Mutating a minibinder against a DUF2703 domain protein

The starting design is an 86-residue minibinder modelled against a DUF2703 domain-containing protein from a Deltaproteobacteria bacterium.

Target sequence: MRKILVEYLRLEKEGNTCSRCASSEDVVKRVVREFSEENPGVEIELKEIPLDEKRIGESNTLRINGKDIKEILKTGEEIKTLCVSGCDMIGGTMYCNSFVYKGKVVDSLPEEMLREALRLVIDKA

Starting design: NMSFEEVKKELEEIAEEYRKKFAEVGVEMEMEVDLVKDEHGEDEFEVNVIFEKNGKRMRYQQKLKDGRRIIRFVIELLEDQLEEYQ

Modelled complex:
Amino acid sequence: MRKILVEYLRLEKEGNTCSRCASSEDVVKRVVREFSEENPGVEIELKEIPLDEKRIGESNTLRINGKDIKEILKTGEEIKTLCVSGCDMIGGTMYCNSFVYKGKVVDSLPEEMLREALRLVIDKA
Amino acid sequence: NMSFEEVKKELEEIAEEYRKKFAEVGVEMEMEVDLVKDEHGEDEFEVNVIFEKNGKRMRYQQKLKDGRRIIRFVIELLEDQLEEYQ
């Protein structure tokens, strides 16, 4: 049984997170479930890690076996974008991680991006 | 509301000032100011601030319609990052 750890980090305040993080988290949960069903020799542990306001800069981060998805896919550029829903939550300025996938900046984790990264991790075994 | 020319001019002056401050701590700072279309086809300002130190590059992007607001967010970003790099 191959074990894979998936960690998704997002700001949480009073039980809420920003809209992009909520969307990303939904993608993560669904893909992890589906990928495990499609690959019976693999067990995925998902940790959804709440961050406080002191760790805002890590919000919307996805790691597989401790490695950031951007490193796994070798996409290179780190980009943070102004997160208006996050600003409303904390009453201040918030920049959240965004993803670069197929040359486009997107705020929420694309399903295909996570699937590609998981496949690379499995194949490297 | 401020025009694109007014926003760009003010941000370019800010960039010149802060570029010197970041250089003192070994950081190359660049700023890109553009006018883009939102999802409804309306104009909005897009500002990218790029930091590079020791080969590591980080981009911060804001998109807003209000020129005074985007300038304030840029200044706040520059001050926060300058403090972090020191």
């Amino acid at each position: 049984m191959r074990k894979i750890l998936v960690e998704y980090l997002r700001l949480e305040k009073e039980g809420n997170t920003c809209s992009r993080c909520a969307s990303s988290e939904d993608v993560v949960k669904r893909v992890v479930r589906e990928f495990s069903e499609e690959n019976p020799g693999v067990e995925i542990e998902l940790k959804e890690i709440p961050l406080d306001e002191k760790r805002i800069g890590e919000s919307n981060t996805l790691r597989i076996n401790g490695k950031d998805i951007k490193e796994i896919l070798k996409t290179g550029e780190e980009i943070k974008t102004l997160c208006v829903s996050g600003c409303d939550m904390i009453g201040g300025t918030m920049y959240c991680n965004s993803f670069v996938y197929k040359g486009k900046v997107v705020d929420s984790l694309p399903e295909e991006m996570l699937r590609e990264a998981l496949r690379l991790v499995i194949d490297k075994a | 509301n401020m025009s694109f020319e007014e926003v760009k001019k003010e941000l370019e002056e800010i960039a010149e000032e802060y570029r010197k401050k970041f250089a003192e701590v070994g950081v190359e700072m660049e700023m890109e100011v553009d006018l883009v279309k939102d999802e409804h086809g309306e104009d909005e300002f897009e500002v990218n601030v790029i930091f590079e130190k020791n080969g590591k590059r980080m981009r911060y992007q804001q998109k807003l319609k209000d020129g005074r607001r985007i300038i304030r967010f840029v200044i706040e970003l520059l001050e926060d990052q300058l403090e972090e790099y020191q």

The binder's third strand lies alongside a target strand, with binder Arg59 and Gln61 making backbone hydrogen bonds to target Glu78, Lys80 and Leu82. The binder's second helix rests against target Leu82, Thr93 and Tyr95. All structures and effects on binding here are computed predictions, not measurements. Each variant is built on and compared with the template, the best design up to that point, and mutations are always in the binder.

1. Does the variant with asparagine in place of Arg57, tyrosine in place of Met58 and tryptophan in place of Leu64 retain less affinity than the template? Prediction: Yes, far less. The model cannot place it reliably on the target. In the template, Arg57 grazes target Glu78, Met58 lies against target Glu78 and Lys80, and Leu64 meets target Leu82. Two large rings may crowd the pairing strand, but no single mutation can be blamed.

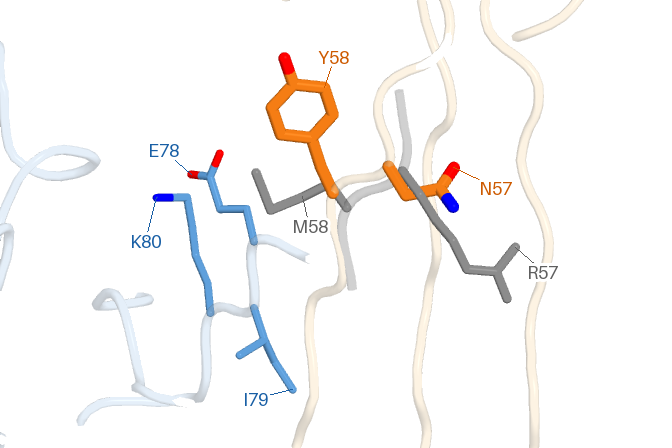
Tyrosine in place of Met58 and asparagine in place of Arg57 near target Glu78, Ile79 and Lys80, with old side chains gray, new ones orange and target residues blue. These views use one predicted model apiece and draw its polar contacts as dashes; a bond that most other predictions lack is treated as absent in the text.

2. What do aspartate in place of Phe73 and tyrosine in place of Glu76 do to binding? Prediction: They impair it. Phe73 covers target Leu82 and Thr93, and Glu76 hydrogen-bonds to that threonine. Neither replacement keeps a steady contact, so the helix appears to lose both nonpolar cover and a polar anchor.

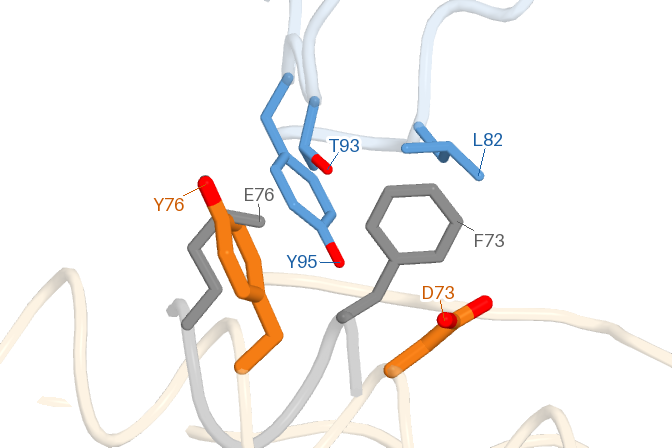
Aspartate in place of Phe73 and tyrosine in place of Glu76, with target Leu82, Thr93 and Tyr95.

3. How does binding shift, if at all, with tyrosine in place of Leu64, alanine in place of Phe73 and phenylalanine in place of Leu77? Prediction: It shifts sharply downward. No dependable bound arrangement emerges. The original side chains form a hydrophobic group over target Leu82, Thr93 and Tyr95, and shrinking one while enlarging two may spoil that fit.

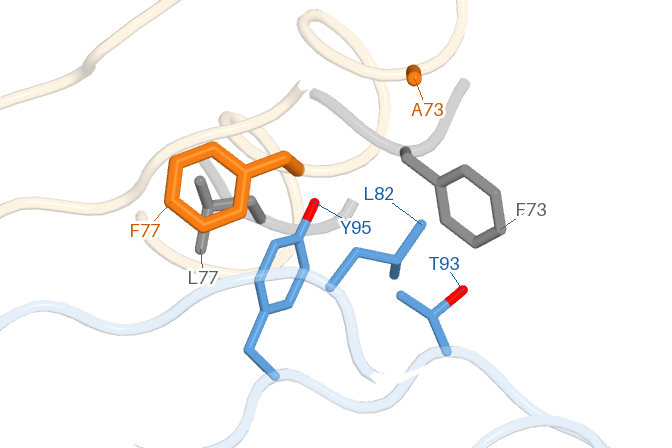
Alanine in place of Phe73 and phenylalanine in place of Leu77, with target Leu82, Thr93 and Tyr95.

4. What is the expected outcome of tyrosine in place of Gln61? Prediction: Probably much diminished binding. The ring reaches target Thr81 and Val105, but the backbone hydrogen bond to target Leu82 disappears. Binder Gln62 also lets go of target Tyr95, and binder Phe73 of target Thr93. The ring seems too bulky to fit without disturbing the strand pairing.

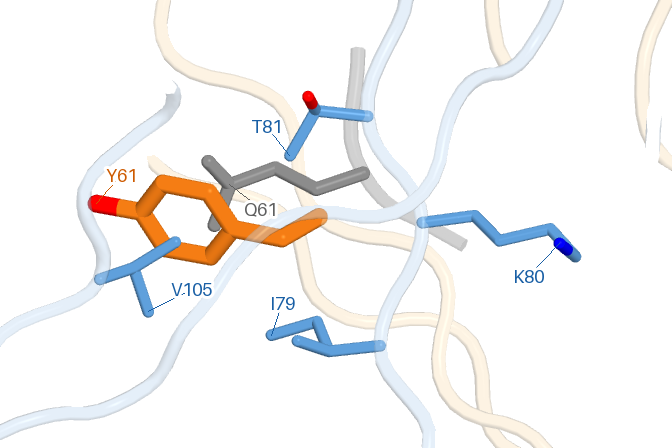
Tyrosine in place of Gln61, with target Ile79, Lys80, Thr81 and Val105.

5. Does the variant with histidine in place of Met58 and tyrosine in place of Phe73 retain less affinity? Prediction: Yes, it retains less. His58 only brushes target Glu78 and loses methionine's contact with target Lys80. Tyr73 keeps phenylalanine's partners, target Leu82 and Thr93, and binder Gln61 gains contact with target Thr81. The thinner contact at 58 may matter, though the two mutations cannot be separated.

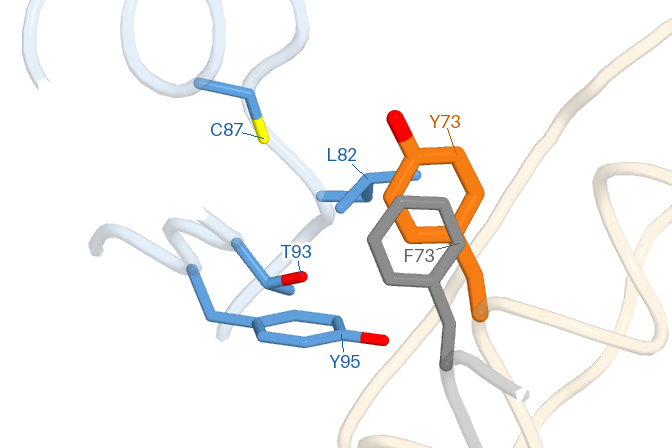
Tyrosine in place of Phe73, with target Leu82, Cys87, Thr93 and Tyr95.

6. What does isoleucine in place of Gln61 do to binding? Prediction: It enhances binding. Ile61 keeps the backbone bonds to target Lys80 and Leu82 and adds side-chain contact with target Ile79 and Thr81, although binder Arg59 no longer lies as snugly against target Glu77. Isoleucine is compact, nonpolar and branched near the backbone, which favors a strand and plausibly suits this surface. This variant becomes the template.

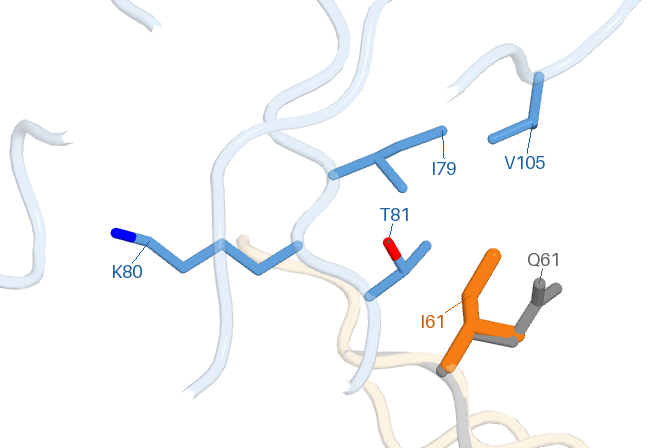
Isoleucine in place of Gln61, with target Ile79, Lys80, Thr81 and Val105.

7. Can you tell me how binding shifts with glutamate in place of Gln62? Prediction: It shifts downward. Glu62 still touches and hydrogen-bonds to target Tyr95 but loses glutamine's contact with target Leu82. The two side chains are nearly the same shape, so the likely cost is a negative charge beside a hydrophobic residue.

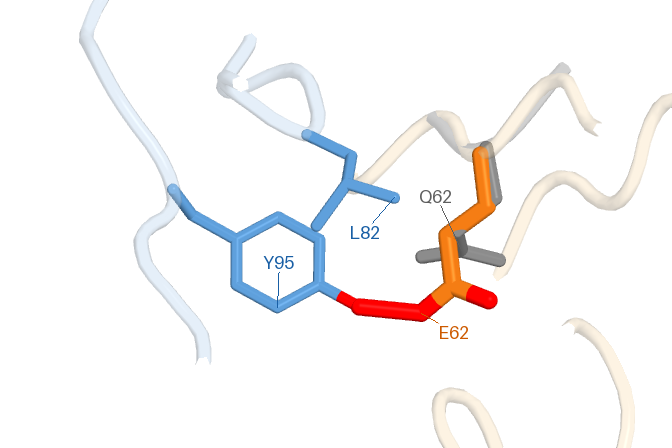
Glutamate in place of Gln62, with target Leu82 and Tyr95.

8. What is the expected outcome of lysine in place of Arg57 and alanine in place of Ile61? Prediction: Probably diminished binding. Lys57 skims target Glu78 much as arginine does. Ala61 preserves the backbone bonds but is too short to reach target Ile79 and Thr81, which makes it the likelier cause.

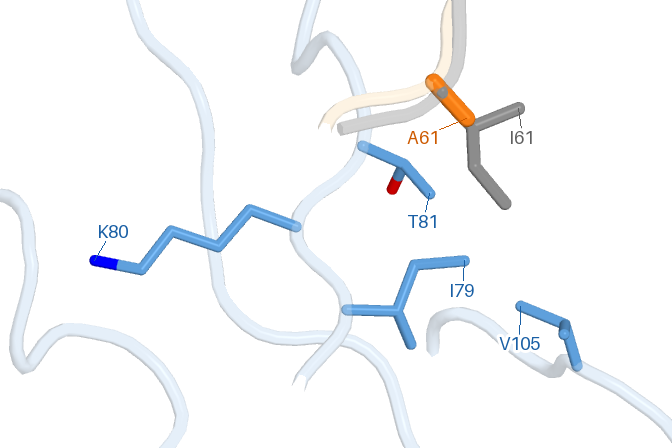
Alanine in place of Ile61, with target Ile79, Lys80, Thr81 and Val105.

9. Does the variant with tyrosine in place of Arg59 retain less affinity? Prediction: Yes, it retains less. Tyr59 keeps the backbone bonds and lies against target Glu77 and Ile79, but cannot form arginine's salt bridge to Glu77. A rigid, neutral ring seems to suit this acidic loop less well than a flexible, positive side chain.

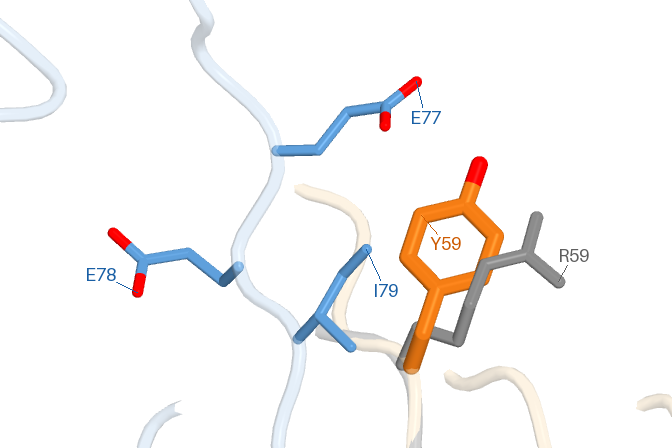
Tyrosine in place of Arg59, with target Glu77, Glu78 and Ile79.

10. What do threonine in place of Arg59, tyrosine in place of Ile61 and leucine in place of Glu76 do to binding? Prediction: They impair it severely. The model finds no trustworthy placement. The mutations remove the side chains that pair with target Glu77, cover target Ile79 and Thr81, and hydrogen-bond to target Thr93. Tyr61 is a suspect, given its poor showing alone in variant 4.

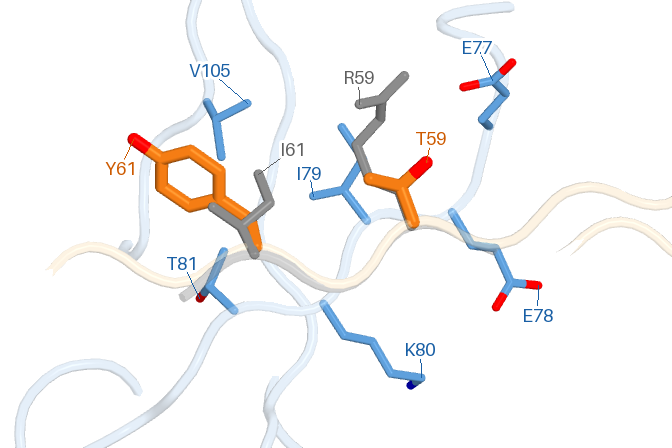
Tyrosine in place of Ile61 and threonine in place of Arg59, with target Glu77 through Thr81 and Val105.

11. How does binding shift, if at all, with valine in place of Met58 and histidine in place of Phe73? Prediction: It shifts upward. His73 keeps a ring against target Leu82 and Thr93 and adds a hydrogen bond to the threonine. Val58 touches target Glu78 but no longer Lys80, and binder Arg59 slips off target Ile79. The new bond and valine's preference for strands could each help. Both mutations enter the template.

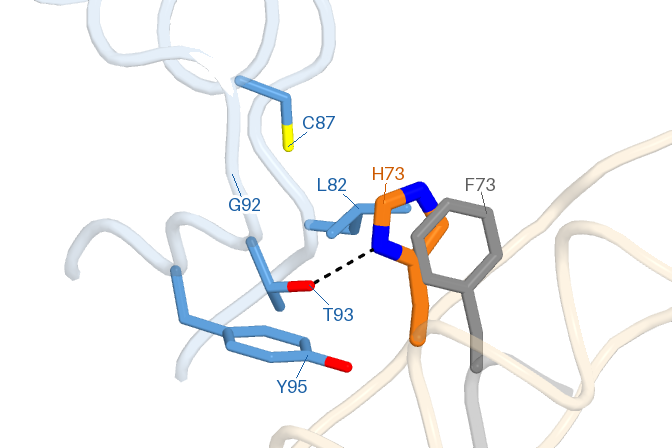
Histidine in place of Phe73, with target Leu82, Cys87, Gly92, Thr93 and Tyr95.

12. What is the expected outcome of valine in place of Tyr60 and serine in place of His73? Prediction: Probably greatly diminished binding. Val60 keeps contact with target Tyr95 but loses target Lys80, while Ser73 gives up target Leu82 and Thr93 and only grazes Tyr95. Binder Arg59 regains target Ile79, but binder Gln62 and Leu64 leave target Leu82, and Ile61 loses its backbone bond there. Removing both rings appears to loosen that whole end of the interface.

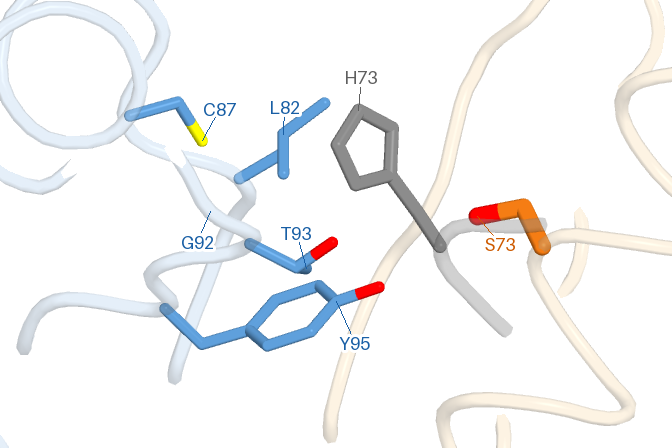
Serine in place of His73, with target Leu82, Cys87, Gly92, Thr93 and Tyr95.

13. Does the variant with aspartate in place of Glu76, glycine in place of Leu77 and glutamine in place of Asp80 retain less affinity? Prediction: No, it holds more. Asp76 keeps the hydrogen bond to target Thr93, and Gln80 bonds to that residue's backbone, where Asp80 has no steady contact. Gly77 gives up most of leucine's contact with target Tyr95, yet binder His73 now reaches target Cys87 and bonds through its backbone to Tyr95. The richer polar network may explain the gain, and all three mutations join the template.

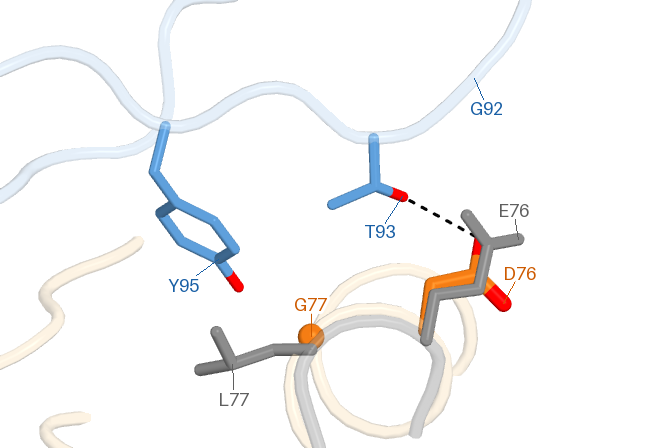
Aspartate in place of Glu76 and glycine in place of Leu77, with target Gly92, Thr93 and Tyr95.

14. What do glutamate in place of Arg57 and lysine in place of Arg59 do to binding? Prediction: They leave it about unchanged. Position 57 stays at the fringe, near target Glu78. Lys59 keeps the backbone bonds but lacks the salt bridge to target Glu77. That bridge therefore seems dispensable, at least while position 59 stays flexible and positive. The template stays as it is.

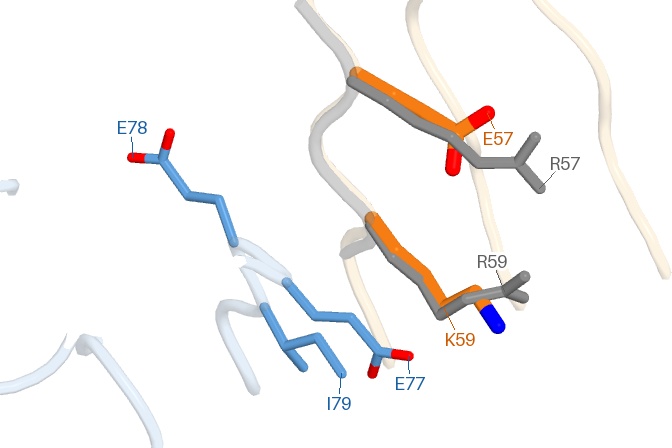
Lysine in place of Arg59 and glutamate in place of Arg57, with target Glu77, Glu78 and Ile79.

15. Can you tell me how binding shifts with aspartate in place of Arg57, leucine in place of Ile61 and valine in place of Leu64? Prediction: It shifts downward. Asp57 remains peripheral. Leu61 keeps the backbone bonds and target Thr81 but misses target Ile79, which binder Arg59 touches instead. The shorter Val64 scarcely reaches target Leu82. Looser nonpolar contact at either 61 or 64 could be responsible.

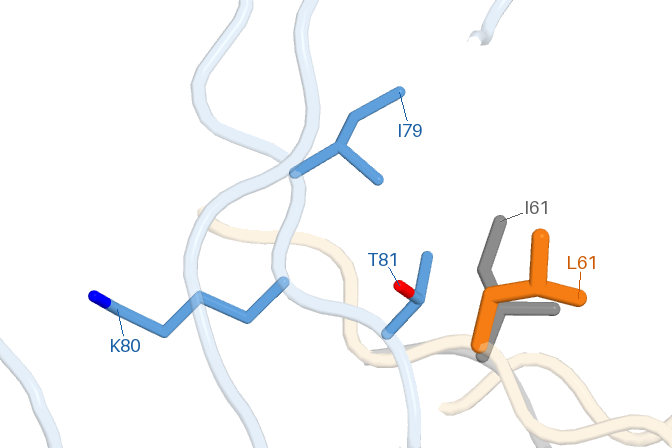
Leucine in place of Ile61, with target Ile79, Lys80 and Thr81.

16. What is the expected outcome of leucine in place of His73? Prediction: Probably diminished binding. Leu73 touches only target Leu82, losing histidine's contact with target Cys87 and its hydrogen bonds to target Thr93 and Tyr95. Binder Val58 and Arg59 gain contact with target Lys80 and Ile79, but binder Ile61 loses target Thr81 and its backbone bond to Leu82, from which binder Gln62 also withdraws. This suggests that histidine's polar ring helps seat the strand as well as the helix.

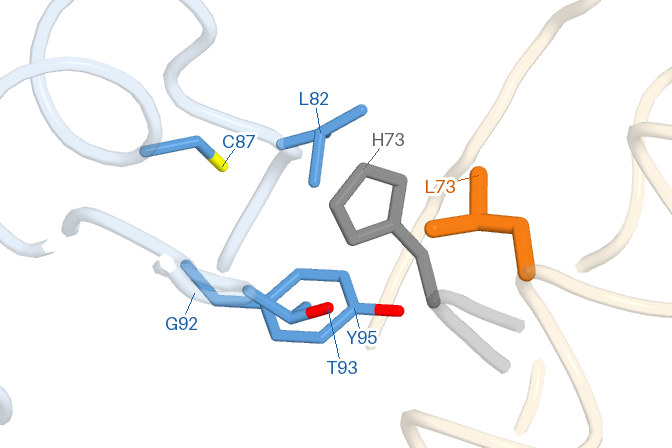
Leucine in place of His73, with target Leu82, Cys87, Gly92, Thr93 and Tyr95.

17. Does the variant with glycine in place of Asn54 and leucine in place of Gly77 retain less affinity? Prediction: No, it retains about the same. Position 54, in a loop, makes no lasting target contact either way. Leu77 restores contact with target Tyr95, while binder His73 loses its backbone bond to that residue. The two effects may cancel, and the template is kept.

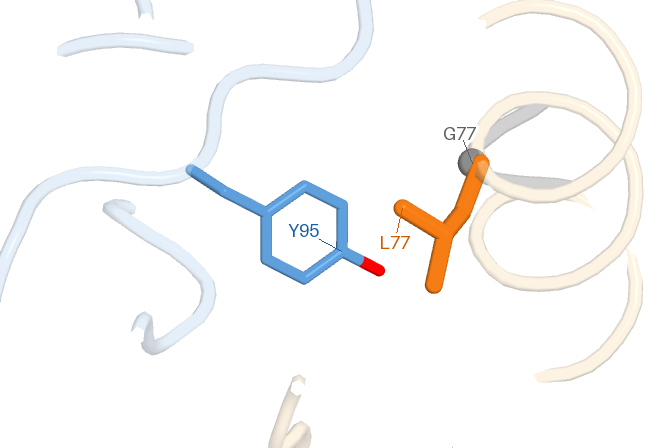
Leucine in place of Gly77, with target Tyr95.

The best design overall is variant 13, which differs from the start by Val58, Ile61, His73, Asp76, Gly77 and Gln80. Its interface is modelled with confidence, and it is predicted to bind far better than the starting design.

Final design: NMSFEEVKKELEEIAEEYRKKFAEVGVEMEMEVDLVKDEHGEDEFEVNVIFEKNGKRVRYIQKLKDGRRIIRHVIDGLEQQLEEYQ

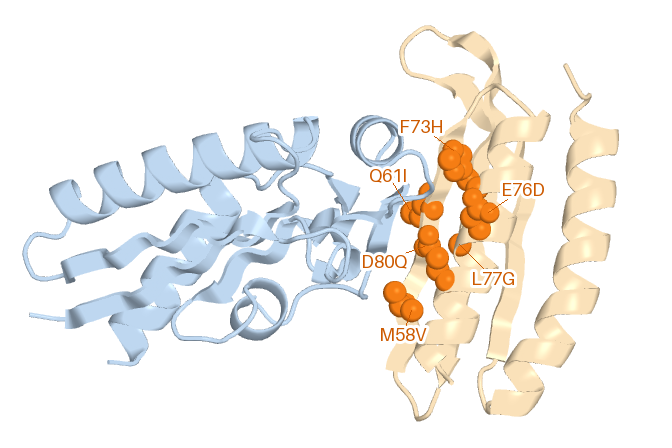
The whole final complex, with the target pale blue, the binder pale orange and side chains that differ from the start as orange spheres.

What does this target want from a binder? The predictions favor a strand whose backbone, at binder positions 59 and 61, pairs with target Glu78, Lys80 and Leu82. They prefer a flexible, positive side chain at 59, isoleucine at 61 against target Ile79 and Thr81, and neutral glutamine at 62 between target Leu82 and Tyr95. Tyr60 and Leu64 look worth keeping, though they are only changed alongside other mutations.

On the binder's helix, the predictions favor histidine at 73, which both covers target Leu82 and hydrogen-bonds to target Thr93. The best design also offers that threonine polar partners at 76 and 80, while position 77 appears to accept glycine or leucine. The predictions argue against tyrosine at 59 or 61, a negative charge at 62, and leucine at 73. With less certainty, they also disfavor small side chains at 61 or 73 and large rings at 58 or 64.